# Editing a minibinder against the metalloendopeptidase MEP

The starting design was an 82-residue minibinder aimed at the peptidyl-Lys metalloendopeptidase (MEP) of Thanatephorus cucumeris. All structures and binding effects here are model predictions, and experiments might show something different.

Target: MIITAAFILSSALLALANRSLSLKVATLSANITDVDNFHVSATVYNTGSETLRLLRDPRSPLSNLATETFGIVNDKGTRAEFSGVKVRYSPQAVVKAGRPESFVELEPGESVTVEHDLAGVYNLTLTGIGAYTIDAANLFRIIEANGTRLLFFLCVCGTKI

Starting binder: DDDDVLMELIFEFKDDGEEYELKIILIMDGNGLKAKAYADNDFKYDFDVDTEKLKVKTDDKEVKKKVEKFIKKVKKFIKLLR

The binder laid its first strand alongside a target strand, with Leu6, Glu8 and Ile10 forming backbone hydrogen bonds to the target's Ser90, Arg88 and Lys86. Binder Asp4 and Glu12 made salt bridges to target Lys96 and Lys86. From the binder's helix, Phe77 and Leu80 rested against the target loop carrying Leu65, while Leu81 hydrogen-bonded to target Arg99.

Each step edited the best design up to that point, called the baseline.

## Step 1: p.Met7Leu

Met7, in the binder's first strand, lay against target Pro58, Leu65, Val87 and Tyr89. Carrying p.Met7Leu, the binder formed a weaker predicted interaction than the baseline, and the edit was dropped. Leucine kept the other partners but missed Leu65. Its shorter, forked side chain may have fitted less well, though the lost contact alone is an uncertain explanation.

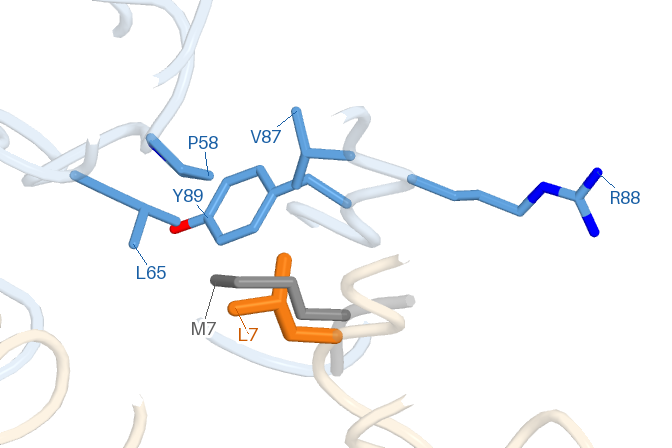
The p.Met7Leu edit near target Pro58, Leu65, Val87 and Tyr89, with the old side chain gray, the new one orange and target residues blue. Each close-up shows one of several predicted models, with close polar atoms joined by dashes; the text goes by what most predictions agree on, which may be fewer bonds.

## Step 2: p.Asn31Asp + p.Leu80Glu

Binder Asn31 sat in a loop without steady target contact, and Leu80 touched target Leu65. The variant was expected to bind more tightly than the baseline and replaced it. Glu80 hydrogen-bonded to target Asn64, while Asp31 remained out of contact. A polar side chain may suit this polar stretch of loop, but neither edit was tried alone.

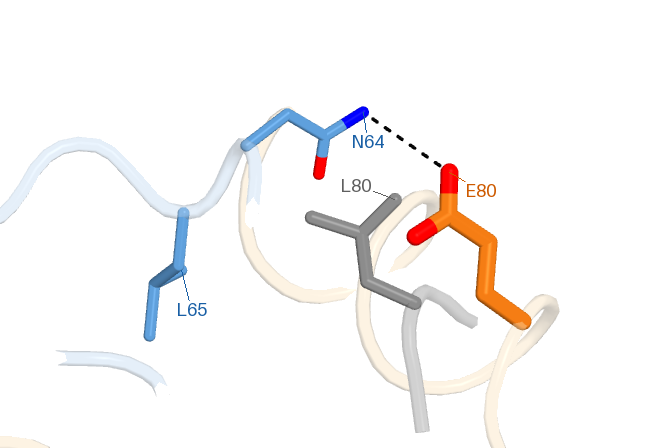
The p.Leu80Glu edit with target Asn64 and Leu65.

## Step 3: p.Arg82Val

Arg82, the binder's last residue, grazed target Arg99 and Glu101. With p.Arg82Val in place, the binder underperformed the baseline in the model, so arginine stayed. Valine only brushed the same residues and Ser102. Removing a positive charge near Glu101 may have cost some attraction.

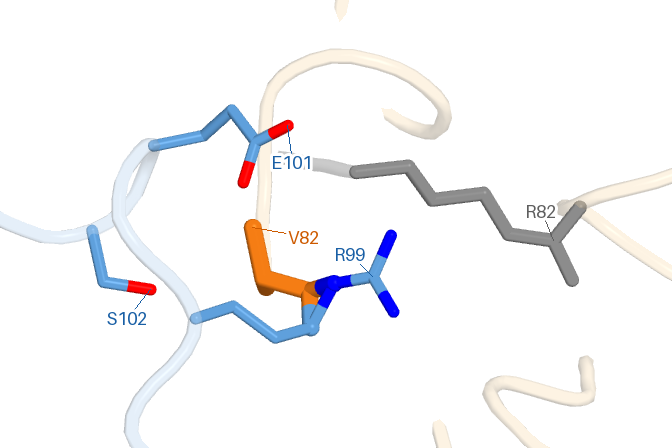
The p.Arg82Val edit near target Arg99, Glu101 and Ser102, with the old binder laid onto the new pose.

## Step 4: p.Asp4Ala + p.Phe11Leu

In the binder's first strand, Asp4 paired with target Lys96 and Phe11 leaned on target Gly84. These edits weakened the predicted interaction and were discarded. Ala4 had no steady contact, and Leu11 scarcely reached Gly84. Losing either the salt bridge or the broad aromatic ring could have been responsible.

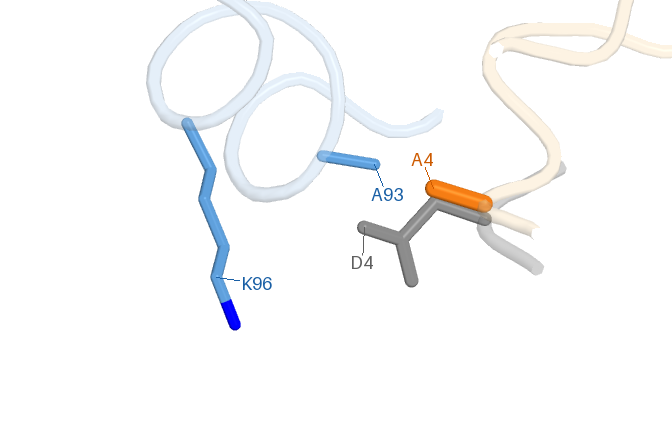
The p.Asp4Ala edit with target Ala93 and Lys96.

## Step 5: p.Gly32Lys

Gly32, in the binder's third strand, had no lasting contact with the target. The p.Gly32Lys variant was predicted to bind more tightly and became the baseline. Lysine made no steady contact either, so the interface did not explain the gain. Replacing a flexible glycine may have steadied the strand.

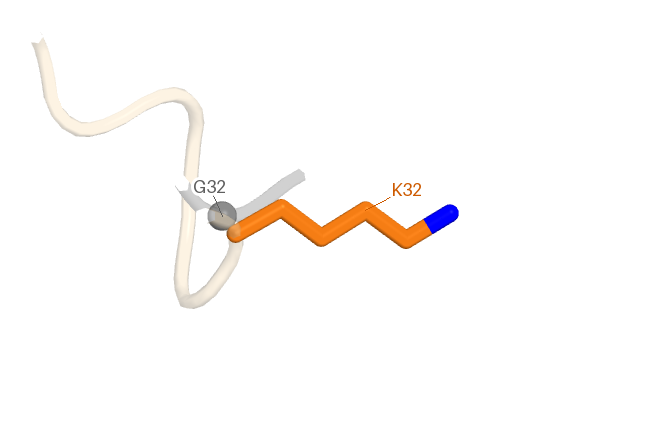
The p.Gly32Lys edit, with no target residue close enough to draw.

## Step 6: p.Met7Arg + p.Arg82Tyr

Binder Met7 now touched target Pro58 and Tyr89, and Arg82 still skimmed Arg99 and Glu101. With these edits, the binder fell far below the baseline in predicted binding, and both were rejected. The model could not place the variant reliably, leaving no contacts to interpret. A charge in the largely nonpolar site around position 7 could be costly, as could losing Arg82.

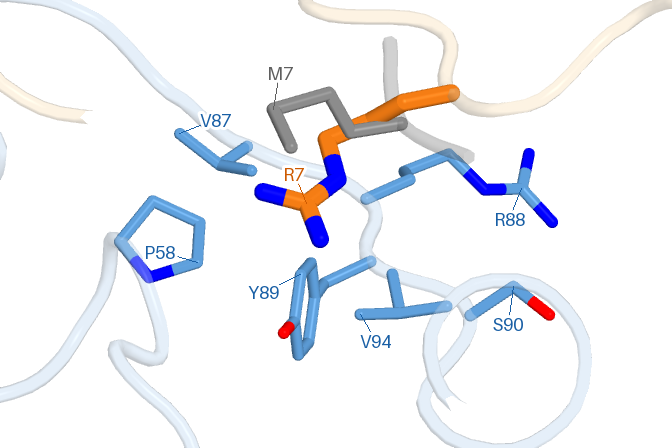
The p.Met7Arg edit near target Pro58, Val87 and Tyr89, with the variant laid onto the earlier design's pose.

## Step 7: p.Leu6Trp + p.Ile10Trp

Besides their backbone bonds, binder Leu6 nestled against target Ala93 and Val94, and Ile10 against Lys86. Carrying both tryptophans, the binder formed a far weaker modelled interaction, and the baseline stood. The backbone bonds survived and Trp10 spread onto Val87 and Arg88, but Trp6 lost Ala93 and binder Glu80 lost its bond to Asn64. One or both rings may have been too bulky.

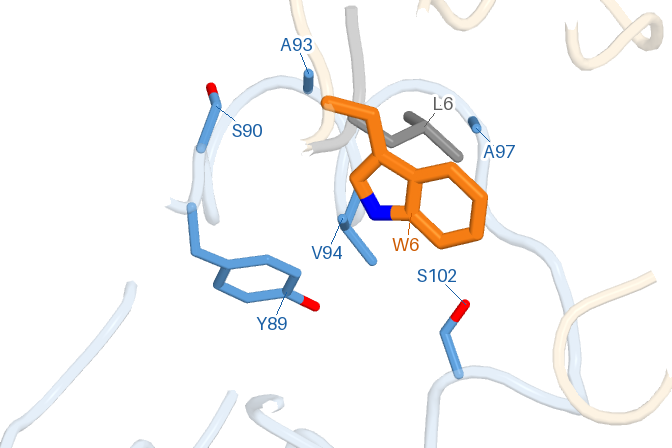
The p.Leu6Trp edit near target Ser90, Ala93, Val94 and Ala97.

## Step 8: p.Lys73Gln

Lys73, on the binder's helix, lightly touched target Ala66, Asp117, Ala119 and Val121. The p.Lys73Gln variant was expected to bind about as well as the baseline and was not adopted. Glutamine hydrogen-bonded to the Ala66 backbone, and binder Glu8 and Lys69 gained polar contacts with target Arg88 and Ala119. However, Glu80 let go of Asn64, so gains and losses may have cancelled.

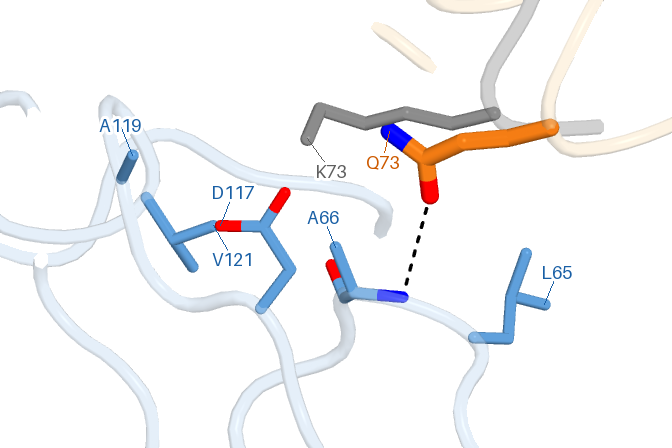
The p.Lys73Gln edit near target Ala66, Asp117, Ala119 and Val121.

## Step 9: p.Phe77His

Phe77 extended from the binder's helix onto target Pro58 and Leu65. With p.Phe77His in place, the binder was predicted to underperform the baseline, so phenylalanine was retained. Histidine held Leu65 but lost Pro58, and binder Leu9 shifted from Leu65 to Val85. The smaller, more polar ring probably covered this hydrophobic patch less well.

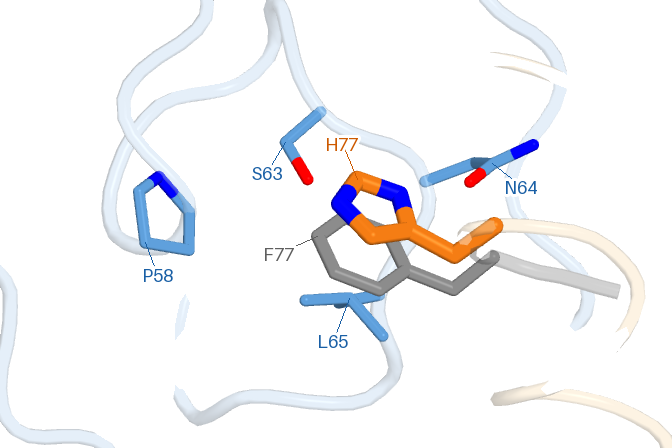
The p.Phe77His edit near target Pro58 and Leu65.

## Step 10: p.Glu8Tyr

Binder Glu8 lay along target Arg88 and was hydrogen-bonded to it through the backbone. Carrying p.Glu8Tyr, the binder roughly matched the baseline's computed interaction, and the edit was set aside. Tyrosine preserved both contacts. This suggested that the position worked mainly through its backbone and did not need a negative charge.

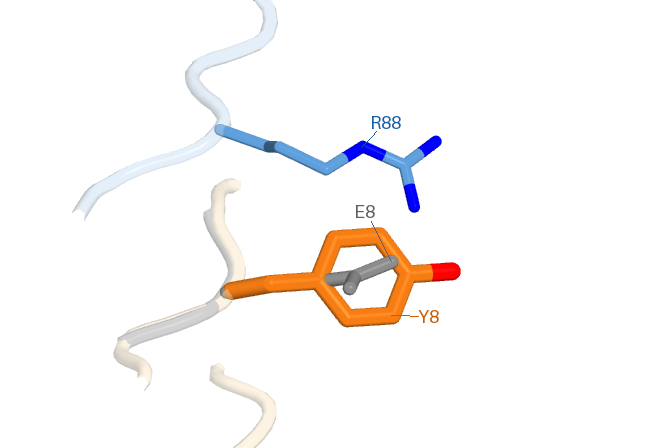
The p.Glu8Tyr edit beside target Arg88.

## Step 11: p.Met7Thr + p.Phe11Tyr

Binder Met7 rested on target Pro58 and Tyr89, while Phe11 by now only brushed Ser83 and Gly84. The variant was predicted to bind more tightly and became the baseline.

Both new side chains touched lightly, Thr7 at Val87, Arg88 and Tyr89, and Tyr11 at Ser83 and Gly84. Elsewhere, binder Leu9 moved from target Leu65 to Val85, Asp31 replaced Leu81 in bonding to Arg99, and Glu80 reached Arg56. Threonine favors strands and may have helped the binder settle, but its effect could not be separated from tyrosine's.

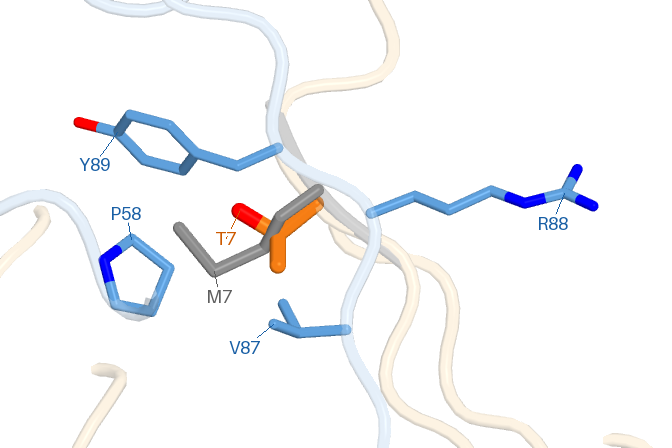
The p.Met7Thr edit near target Pro58, Val87, Arg88 and Tyr89.

## Step 12: p.Thr7Gln + p.Arg82Leu

Binder Thr7 grazed target Val87, Arg88 and Tyr89, and Arg82 now shared a backbone hydrogen bond with Glu101. With these edits, the binder greatly underperformed the baseline in the model, and neither was kept. Gln7 pressed against Tyr89, but Leu82 lost the bond to Glu101. The Glu12 salt bridge to target Lys86 and the Asp31 bond to Arg99 also disappeared. The result fitted a preference for arginine at the terminus, though glutamine may have contributed.

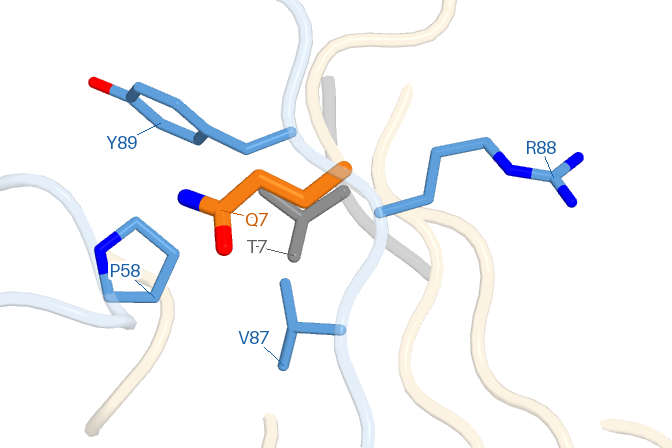
The p.Thr7Gln edit near target Pro58, Val87, Arg88 and Tyr89.

## Step 13: p.Glu8Gln + p.Phe77Ala

Binder Glu8 ran beside target Arg88, and Phe77 covered Pro58 and Leu65. These edits gave a far weaker predicted interaction and were dropped. Gln8 retained its contacts, whereas Ala77 lost Pro58 and nearby Glu80 parted from target Arg56 and Ser63. Since position 8 had tolerated tyrosine and position 77 had suffered with histidine, losing the phenyl ring was the likelier cause.

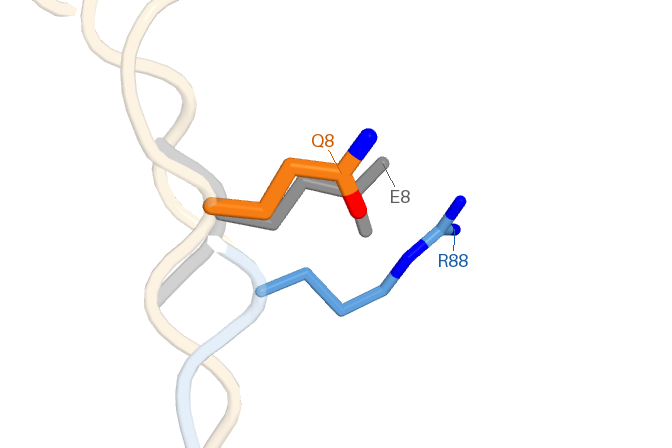
The p.Glu8Gln edit beside target Arg88.

## Step 14: p.Val5Met

Val5, in the binder's first strand, made only glancing contact with target Ser90 and Ala93. The p.Val5Met variant was expected to bind far less tightly than the baseline, so valine stayed. Methionine added just a light touch on Arg88, while binder Asp31 lost target Arg99 and Glu80 lost Arg56 and a backbone bond to Ser102. Local contacts did not explain so large a drop. Valine, branched close to the backbone, may have supported the strand's shape.

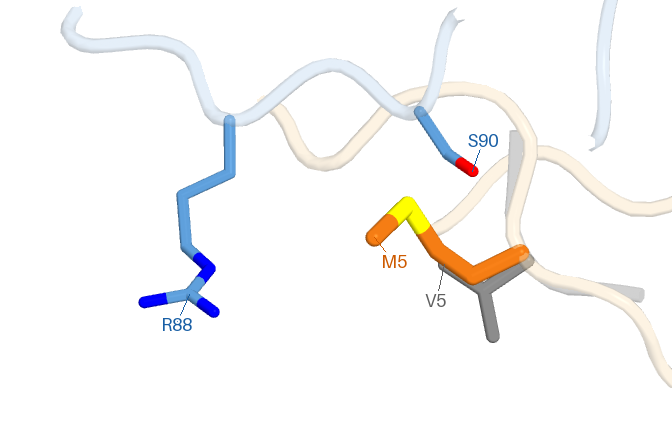
The p.Val5Met edit with target Arg88 and Ser90.

## Step 15: p.Leu9Ile

Leu9, midway along the binder's pairing strand, sat against target Val85 and Val87. With p.Leu9Ile in place, the binder outperformed the baseline in the prediction, and the edit was carried forward. Isoleucine spanned Leu65 and Val85, binder Tyr11 also met Val85, and Leu81 regained its bond to Arg99. Because the two residues are the same size, the gain probably came from isoleucine's shape and its preference for strands.

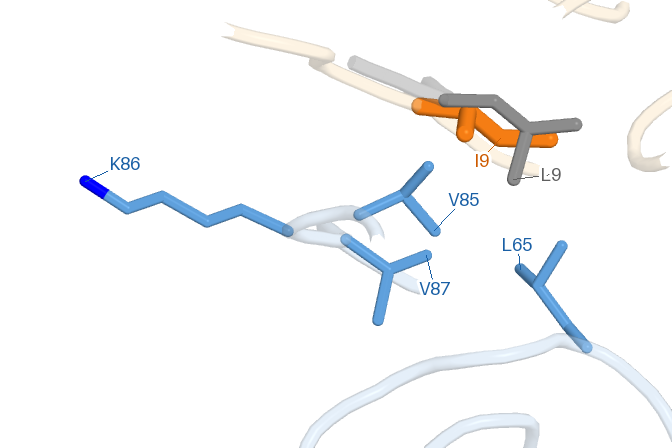
The p.Leu9Ile edit near target Leu65, Val85 and Val87.

## Step 16: p.Leu6Phe

Binder Leu6 bonded to the backbone of target Ser90 and rested against Ala93 and Val94. Carrying p.Leu6Phe, the binder formed a weaker computed interaction than the baseline, and leucine was kept. Phenylalanine preserved the local contacts, but binder Glu80 and Arg82 lost their hydrogen bonds to target Ser102 and Glu101. The larger ring may have nudged the binder enough to loosen its far end.

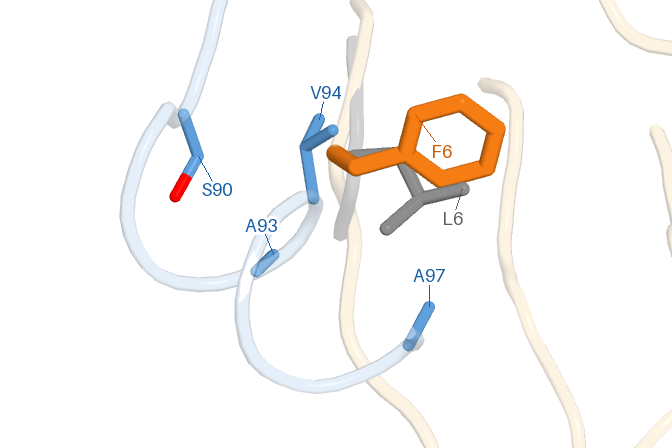
The p.Leu6Phe edit near target Ser90, Ala93, Val94 and Ala97.

## Step 17: p.Ile9Trp

Binder Ile9 bridged target Leu65 and Val85. The p.Ile9Trp variant was predicted to bind far less tightly than the baseline and was rejected. No dependable binding arrangement emerged. A site that accommodated leucine and isoleucine probably lacked room for tryptophan.

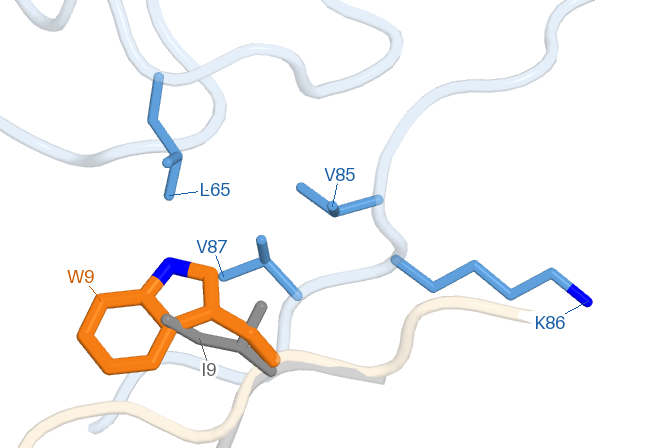
The p.Ile9Trp edit near target Leu65, Val85 and Val87.

## The final design

The best design came from step 15 and carried p.Met7Thr + p.Leu9Ile + p.Phe11Tyr + p.Asn31Asp + p.Gly32Lys + p.Leu80Glu. It was predicted to bind far better than the starting design, with a confidently modelled interface.

Final binder: DDDDVLTEIIYEFKDDGEEYELKIILIMDGDKLKAKAYADNDFKYDFDVDTEKLKVKTDDKEVKKKVEKFIKKVKKFIKELR

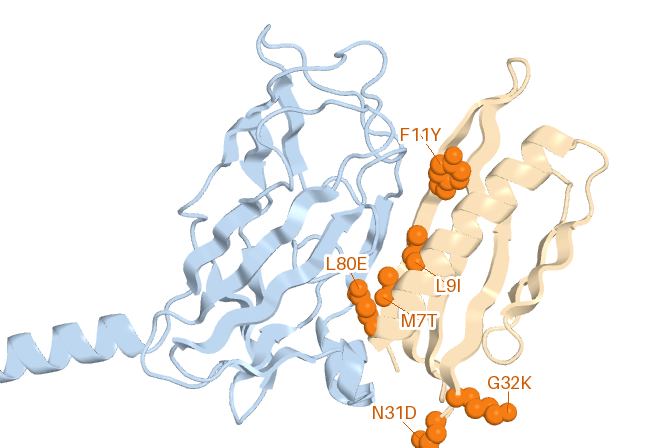
The final complex, with the target pale blue, the binder pale orange and side chains that differ from the start as orange spheres.

## What this target wants from a binder

The predictions favor a strand paired with target Lys86, Arg88 and Ser90 through the backbone of binder positions 10, 8 and 6, with Glu12 forming a salt bridge to Lys86. Along this strand, they favor compact side chains: valine at 5, leucine at 6 against the target's helix, and isoleucine at 9 between target Leu65 and Val85. Thr7 and Tyr11 helped as a pair, while position 8 accepted either glutamate or tyrosine.

Beyond the strand, the predictions favor phenylalanine at binder position 77 over target Pro58 and Leu65, arginine at 82 near target Glu101, and lysine over glycine at 32. Asp31 and Glu80 were favored together, and in the final model they bonded to target Arg99 and to Ser63, Asn64 and Ser102, respectively.

The predictions argue against aromatic bulk at positions 6 and 9, methionine at 5, leucine at 7, a smaller residue at 77 and a hydrophobic replacement for Arg82. Arginine or glutamine at 7, tryptophan at 10, and the loss of Asp4 or of the ring at 11 also deserve caution, although each was tested only alongside another edit.